A phenylalanine on one of the target's strands sits amid the site examined here, with leucine, valine and tyrosine side chains for company and charged residues toward the margins. The target is a DUF2846 domain-containing protein from Xanthomonadaceae, and the binder is a helical miniprotein of 76 residues. All structures and binding effects described here come from computation, and none has been measured.

Target sequence: MIKPLCIAAFVALSLTGCTTFQYGTPYTPVEAVPDQATVVVYRAKAAFLAPVSKAPMPFEVDGVAQGALNPDSFRTLQLAPGNRLFNARTGMIDLRRRADLVAGAVQFVRGSCYYVLTEAFCKLEPVEASVGQAEVAGLRESVGSR

Starting binder sequence: DPIMSIFFEYVKNNEEEKAYKYILNAIRKDPSTFKSLEEFIRERLWDLFDIGSPEAYNIIAMLVMIYKEVKKELAQ

Predicted complex (target, then binder):
């Protein structure tokens, strides 16, 4: 007798067609790590006014790929402290910014993606912790878009 | 930068053809102007997306179109 769970999981994954976006648990406040910078990178629910990209957002820190960030989600990273370059890959003109990452701190970086003339532009913007905490509330962990 | 100021005035006044011709001519006189254009556009796009108004979107679209056309012309 074939286990229906294994077949159903495979079939469900195939039938949804949009399963590149997998979401984990809801955000809860993260614990700082003494020797590392803890960075919550997130994509908040978009404001209406501009065309918003719904694609995964691949990004780098100091040229090292970190995978991609799904819409309406977050990821928590442990990064080396210091002045780090955040770059969301756009392919045309990089919208990049340095952020000062602090050991033992929890910091927030907002990701935003837009379409202009069939090109996607994404930016990663350090934000104040109070802003980040408010915007990340209710988001789920980004899974599977690496 | 006087060149970027004149260029951006054409852009803000919705004079795409004049902006394009002006900046392309400036780059042909001094090729280092292309790097200045790239940096100018990068900094302006960062702020313009935060504004997100129809006017900001029109400026973004014009900057992106001009950048694409300049790159295309210079590659020839």
């Amino acid at each position: 007798m074939i286990k229906p769970l294994c077949i159903a999981a495979f079939v469900a994954l195939s039938l949804t067609g949009c399963t590149t976006f997998q979401y984990g648990t809801p955000y809860t406040p993260v614990e700082a790590v003494p020797d590392q910078a803890t960075v919550v990178v997130y994509r908040a629910k978009a404001a209406f006014l501009a065309p918003v990209s719904k694609a995964p957002m691949p990004f780098e820190v100091d040229g090292v790929a970190q995978g991609a960030l799904n819409p309406d989600s977050f990821r928590t990273l442990q990064l080396a402290p210091g002045n780090r370059l955040f770059n969301a890959r756009t392919g045309m003109i990089d919208l990049r910014r340095r952020a000062d990452l602090v050991a033992g701190a929890v910091q927030f970086v907002r990701g935003s993606c837009y379409y202009v003339l069939t090109e996607a532009f994404c930016k990663l913007e350090p934000v104040e912790a109070s802003v980040g905490q408010a915007e990340v509330a209710g988001l789920r962990e980004s899974v599977g878009s690496r | 930068d006087p060149i970027m100021s004149i260029f951006f005035e054409y852009v803000k006044n919705n004079e795409e053809e004049k902006a394009y011709k002006y900046i392309l001519n400036a780059i042909r006189k001094d090729p280092s102007t292309f790097k200045s254009l790239e940096e100018f556009i990068r900094e302006r796009l960062w702020d313009l997306f935060d504004i997100g108004s129809p006017e900001a979107y029109n400026i973004i679209a014009m900057l992106v179109m001009i950048y694409k056309e300049v790159k295309k012309e210079l590659a020839q």

The binder meets the site with its third and fourth helices. From helix 3, Leu45 and Phe49 rest on that phenylalanine, the target's Phe121, while Trp46 lies across target residues Leu95, Arg97, Lys123, Leu124 and Glu125. Helix 4 runs from Tyr57, beside the target's Pro51 and Val116, to Tyr67 and Lys68, beside its Met92. Every edit is to the binder, and each mutant is compared with the reference, meaning the best design so far. At first that is the starting design.

The V64N mutant is predicted to bind far more weakly. In the reference, the binder's Val64 sits on helix 4 against the target's Met92, Leu117 and Phe121. Asparagine is similar in size but carries a polar amide, which would probably give up water here without finding a hydrogen-bond partner. The mutant cannot be placed on the target with confidence, so its contacts are unknown, and the edit is dropped.

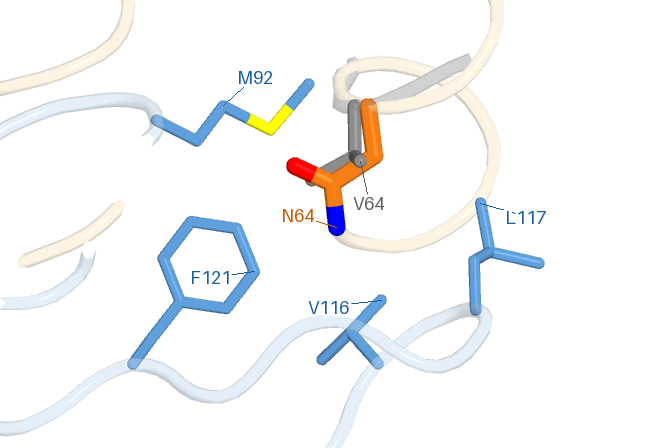
V64N, laid onto the earlier design's pose near target Met92, Val116, Leu117 and Phe121, with the old side chain in gray, the new one in orange and the target's residues in blue. Throughout, dashed lines are the polar contacts of just the one model drawn; the text counts only contacts that most of the models share.

With F8Y and A61K together, computed binding stays about level. Binder position 8, on helix 1, has no lasting contact with the target as either residue. On helix 4, Lys61 lies against the target's Leu117 just as alanine does, perhaps using its hydrocarbon stem while the charge stays in water. Neither edit is kept.

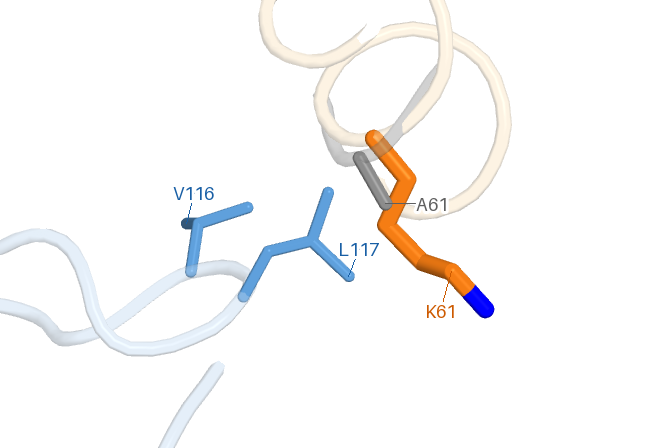
A61K beside target Val116 and Leu117.

I60V ranks about the same as the reference. The shorter side chain on helix 4 still touches the target's Val116. Nearby, the binder's Tyr57 leaves target Pro51 and gains a hydrogen bond to the backbone of Leu117, while binder Val64 loses touch with that leucine. These shifts may offset one another, and the reference stands.

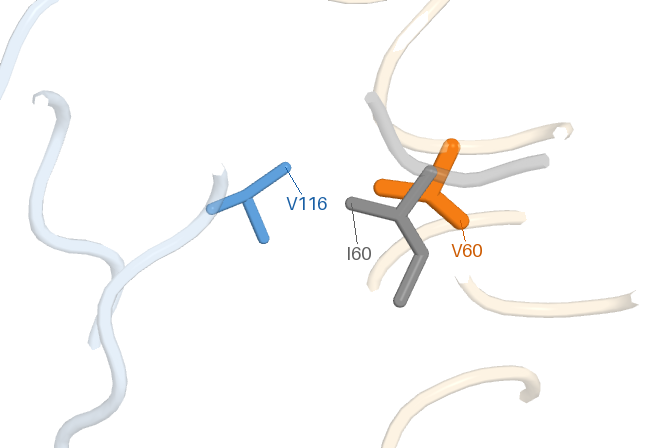
I60V next to target Val116.

Combining Y57W and V64F is expected to hurt binding. Both edits enlarge helix 4 side chains that already meet the target, Tyr57 at Pro51 and Val116, and Val64 at Met92, Leu117 and Phe121. Crowding is a plausible cause, but no reliable pose emerges and the cost cannot be assigned to either edit. Both are set aside.

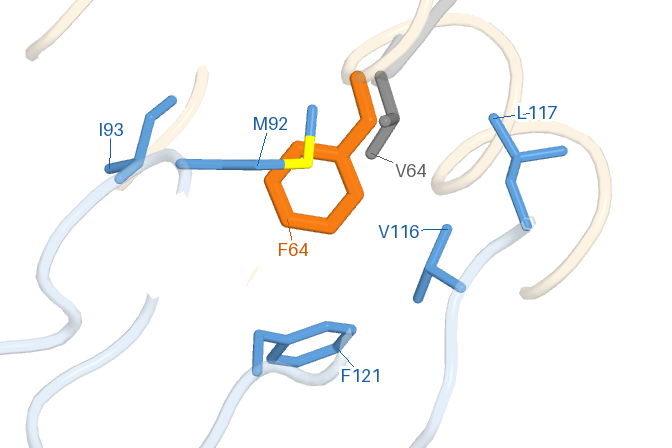
V64F among target Met92, Ile93, Val116, Leu117 and Phe121.

For R42Y with Y57L, computed binding goes down sharply. In the reference, Arg42 on binder helix 3 leans on the target's Ile93 and hydrogen-bonds to the backbone of Asp94, though it lies near the like charge of Arg96. The mutant puts a rigid ring there and also removes the ring that meets target Pro51 and Val116. Its placement is too uncertain to show which change matters, and it goes no further.

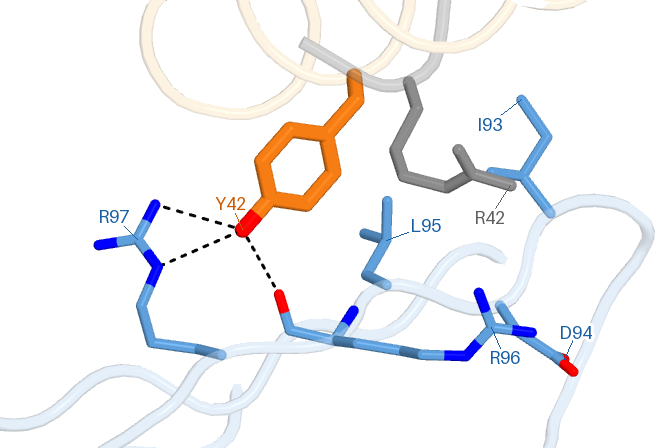
R42Y alongside target Ile93, Asp94, Leu95, Arg96 and Arg97.

K68R makes no appreciable difference to predicted binding. Lys68, toward the end of binder helix 4, touches the target's Met92 and forms a salt bridge with Glu119. Arginine keeps the methionine contact but not the bridge, which suggests that this ion pair contributes little, as is common where water can reach the charges. Lysine stays.

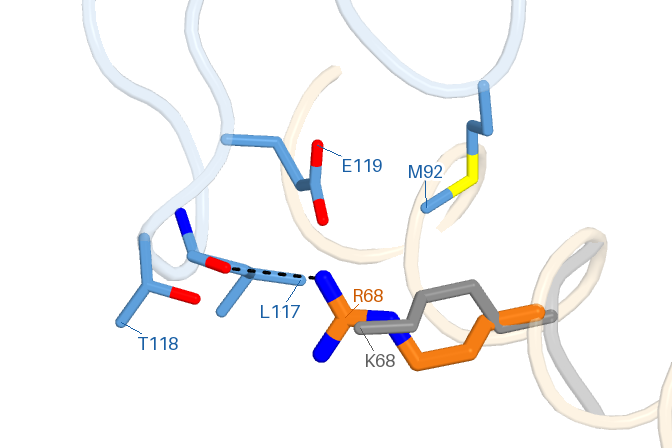
K68R with target Met92, Leu117, Thr118 and Glu119.

A61I likewise leaves computed binding essentially unchanged. Isoleucine meets the target's Leu117, as alanine and lysine do at this binder position, and its extra bulk reaches no new partner. Position 61 therefore seems to have room to spare, with little to gain from filling it. The edit is not adopted.

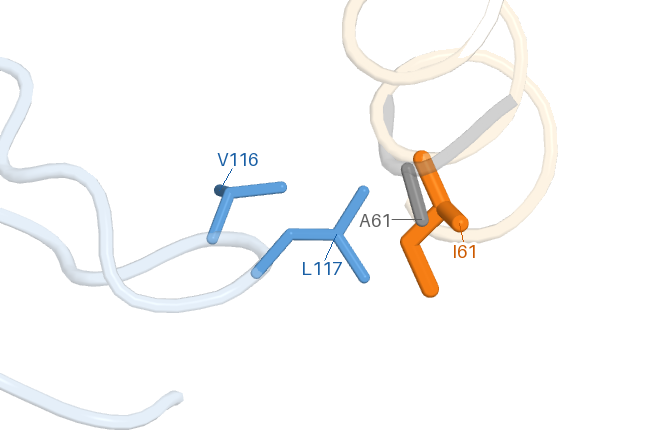
A61I beside target Val116 and Leu117.

The I60A mutant is predicted to bind more tightly. Even alanine reaches the target's Val116, while elsewhere binder Phe49 gains contact with target Lys123 and binder Val64 loses contact with Met92. One reading is that a branched side chain at position 60 holds the helix slightly off its best fit, and that trimming only to valine is not enough to relieve this. Alanine also suits a helix better than either branched residue. This mutant becomes the reference.

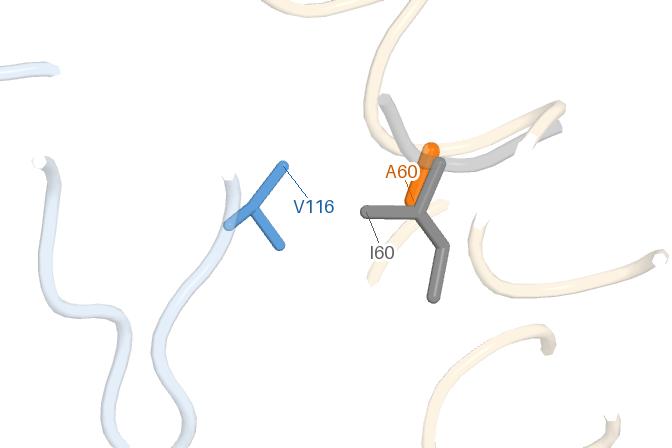
I60A next to target Val116.

S5D paired with Y67F ranks level with the new reference. Binder position 5, on helix 1, makes no consistent target contact before or after. Phe67 covers the target's Met92 and Ile93 as tyrosine does, so the hydroxyl appears dispensable against these nonpolar neighbours. Neither edit is carried forward.

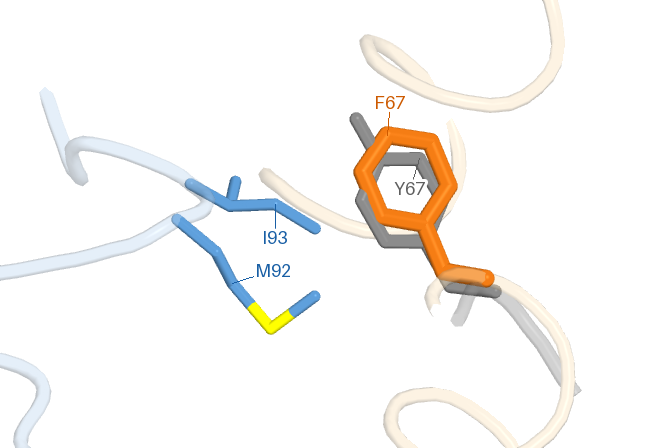
Y67F against target Met92 and Ile93.

Y57K together with A60I is predicted to diminish binding. In the current reference, binder Tyr57 touches the target's Pro51 and Val116 and hydrogen-bonds to the backbone of Tyr115, whereas lysine finds no stable contact. Ile60 still meets Val116 and binder Val64 regains Met92, but a salt bridge that the reference makes between binder Glu43 and target Arg97 disappears. Since A60I undoes the earlier gain, the lost ring cannot take all the blame. The reference is retained.

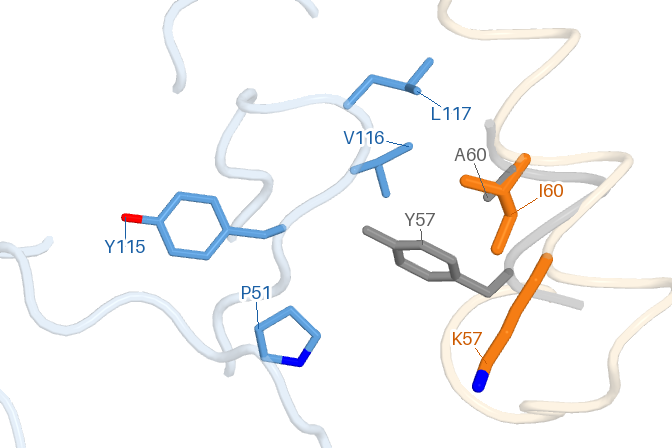
Y57K and A60I near target Pro51, Tyr115, Val116 and Leu117.

Computed binding goes up with E16R and Y57F. Position 16, on binder helix 2, makes no persistent contact with the target in either form. Phe57 gives up the hydrogen bond to the target's Tyr115 backbone, keeps Pro51 and Val116, and adds Ala50 and Tyr114. Without a hydroxyl to satisfy, the ring may settle more fully into this nonpolar corner. That makes Y57F the likelier contributor, although the edits are not separated here. Both pass into the reference.

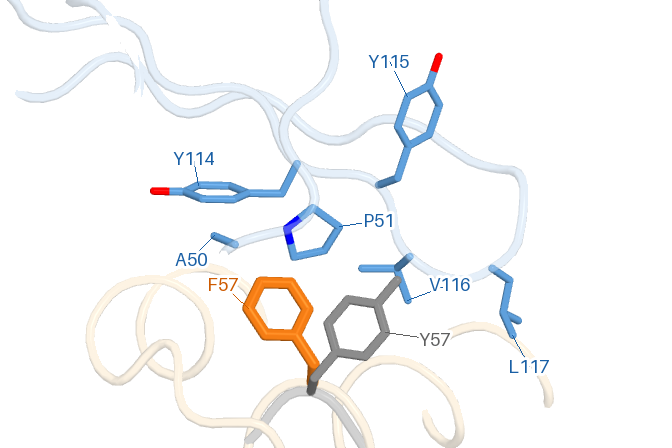
Y57F among target Ala50, Pro51, Tyr114, Tyr115, Val116 and Leu117.

W46F ranks worse. On binder helix 3, tryptophan spans the target's Leu95, Arg97, Lys123, Leu124 and Glu125. Phenylalanine holds on to most of these and gains a backbone hydrogen bond with Lys123, but it no longer reaches Leu124. The broader indole probably does a better job of covering this stretch, much of which consists of the stems of charged side chains. Trp46 remains.

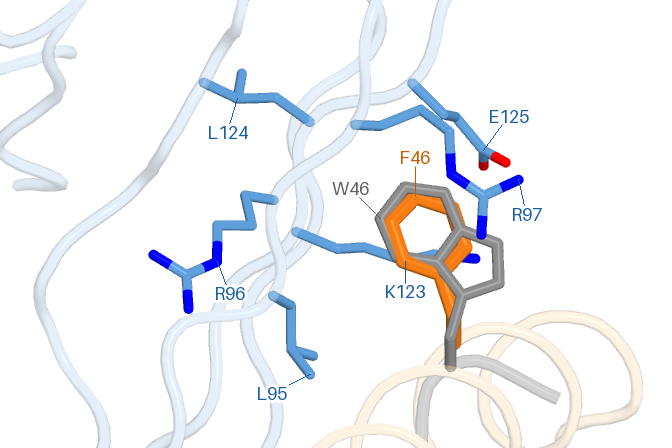
W46F across target Leu95, Arg96, Arg97, Lys123, Leu124 and Glu125.

R42Y, now on its own, is predicted to bind much more weakly. The binder's Arg42 runs along target Ile93, Asp94, Leu95 and Arg96. Tyrosine no longer packs against Arg96, and it trades the hydrogen bond to the Asp94 backbone for one to the Arg96 backbone. The salt bridge from neighbouring binder Glu43 to target Arg97 also goes. Removing the like-charge pairing is evidently not enough, perhaps because a stiff, bulky ring fits poorly along this edge. The edit is discarded, and it may explain much of the earlier loss alongside Y57L.

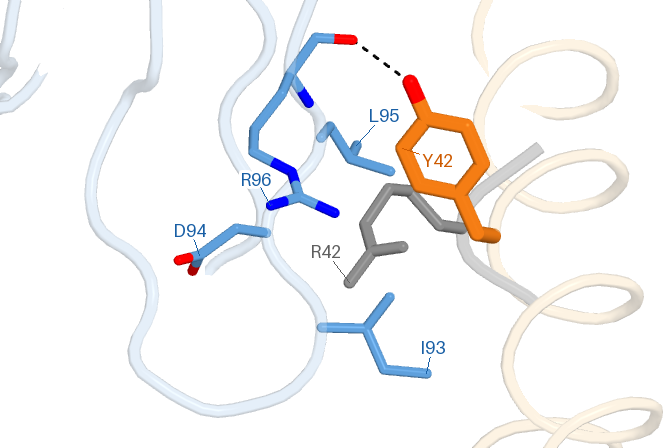
R42Y along target Ile93, Asp94, Leu95 and Arg96.

Y67G is expected to hurt binding. Glycine only grazes the target's Met92 and leaves Ile93, and the distant bridge between binder Glu43 and target Arg97 is lost too. Given that phenylalanine is tolerated here, the ring seems to be the useful part, though glycine may also loosen helix 4. Tyrosine is kept.

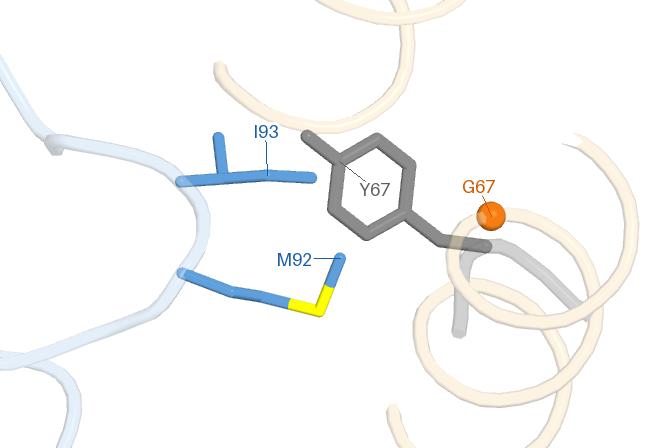
Y67G by target Met92 and Ile93.

With V64A, computed binding goes down. The binder's Val64 now nestles against target Val116, Leu117 and Phe121, and alanine gives up all of them for a contact with Met92, probably leaving a gap. Together with the asparagine mutant, and less directly the phenylalanine one, this points to a spot suited to a nonpolar side chain of moderate size. The reference keeps its valine.

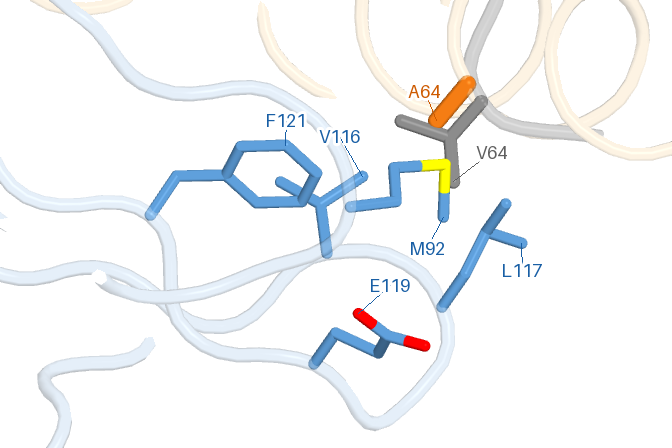
V64A among target Met92, Val116, Leu117, Glu119 and Phe121.

The mutant carrying F57Y and A60I ranks far worse. Binder Tyr57 keeps the target's Ala50 and Val116 and hydrogen-bonds to the Leu117 backbone, but loses Pro51 and Tyr114. Ile60 still touches Val116, while binder Val64 parts from target Leu117 and binder Glu43 from target Arg97. The mutant amounts to the starting design plus E16R, which suggests that the gains so far depend on positions 57 and 60 and that Arg16 alone cannot supply them. Both reversions are dropped.

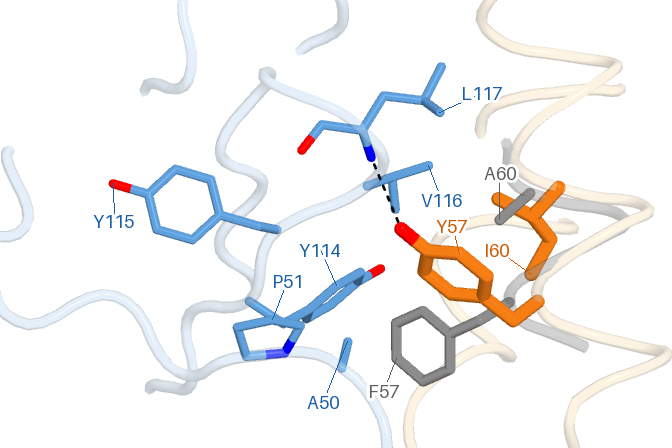
F57Y and A60I with target Ala50, Pro51, Tyr114, Tyr115, Val116 and Leu117.

R42A with G52L is predicted to boost binding. Binder Ala42 only brushes the target's Ile93, Asp94 and Leu95, shedding both the backbone hydrogen bond and the like-charge approach to Arg96. In the loop between helices 3 and 4, Leu52 lies against target Tyr114, where glycine has no regular contact. The gain could come from less repulsion, from added nonpolar contact, or from both. Arginine is evidently not indispensable at position 42, which fits the idea that tyrosine's shape is the trouble there. Both edits are kept.

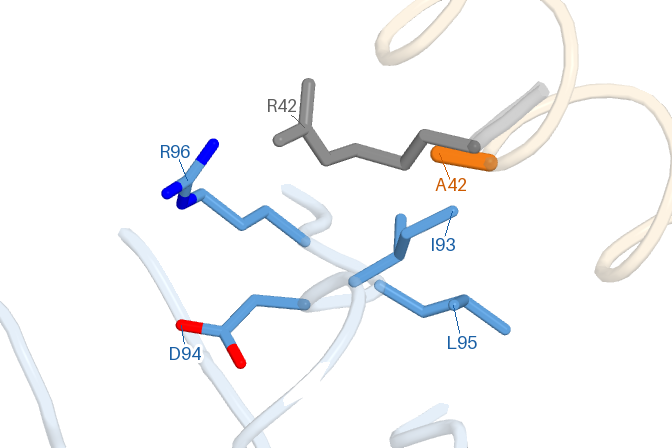
R42A beside target Ile93, Asp94, Leu95 and Arg96.

This last mutant is the best design overall. It carries E16R, R42A, G52L, Y57F and I60A, has a confidently modelled interface, and is predicted to bind far more tightly than the starting design.

Final binder sequence: DPIMSIFFEYVKNNEREKAYKYILNAIRKDPSTFKSLEEFIAERLWDLFDILSPEAFNIAAMLVMIYKEVKKELAQ

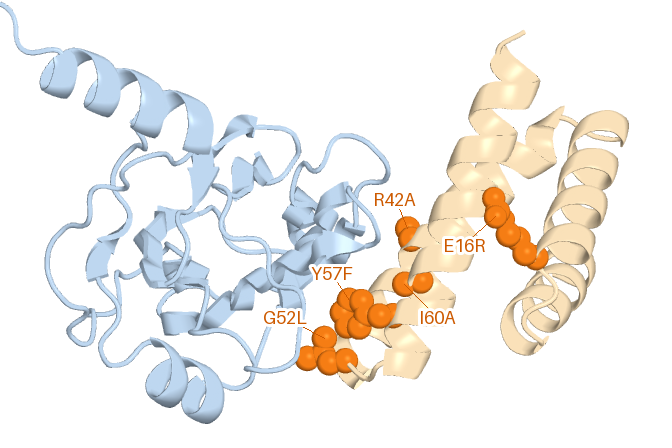
The whole final complex, with the target in pale blue, the binder in pale orange and the side chains that differ from the start as orange spheres.

For this target, the predictions favor a closely fitted nonpolar face. On binder helix 3, they favor tryptophan at position 46, across the target's Leu95, Arg97 and Lys123 to Glu125. Leu45 and Phe49 cover target Phe121, and Glu43 and Asp50 pair with target Arg97 and Lys123, although none of these binder residues is tested by an edit. On helix 4, the preferred set is phenylalanine at 57 against target Pro51, Tyr114 and Val116, alanine at 60, valine at 64 against target Val116, Leu117 and Phe121, and an aromatic ring at 67 over target Met92 and Ile93. Alanine at 42 and leucine at 52 are favored as a pair, while positions 61 and 68 accept the substitutions tried.

The predictions argue against a polar or undersized residue at binder position 64, tyrosine at 42, a smaller ring at 46, glycine at 67 and a return to isoleucine at 60. Lysine, leucine or tryptophan at 57 and phenylalanine at 64 are also suspect, though they appear only alongside other edits. New hydrogen bonds to the target's backbone bring no evident predicted gain when they come at the expense of side-chain packing.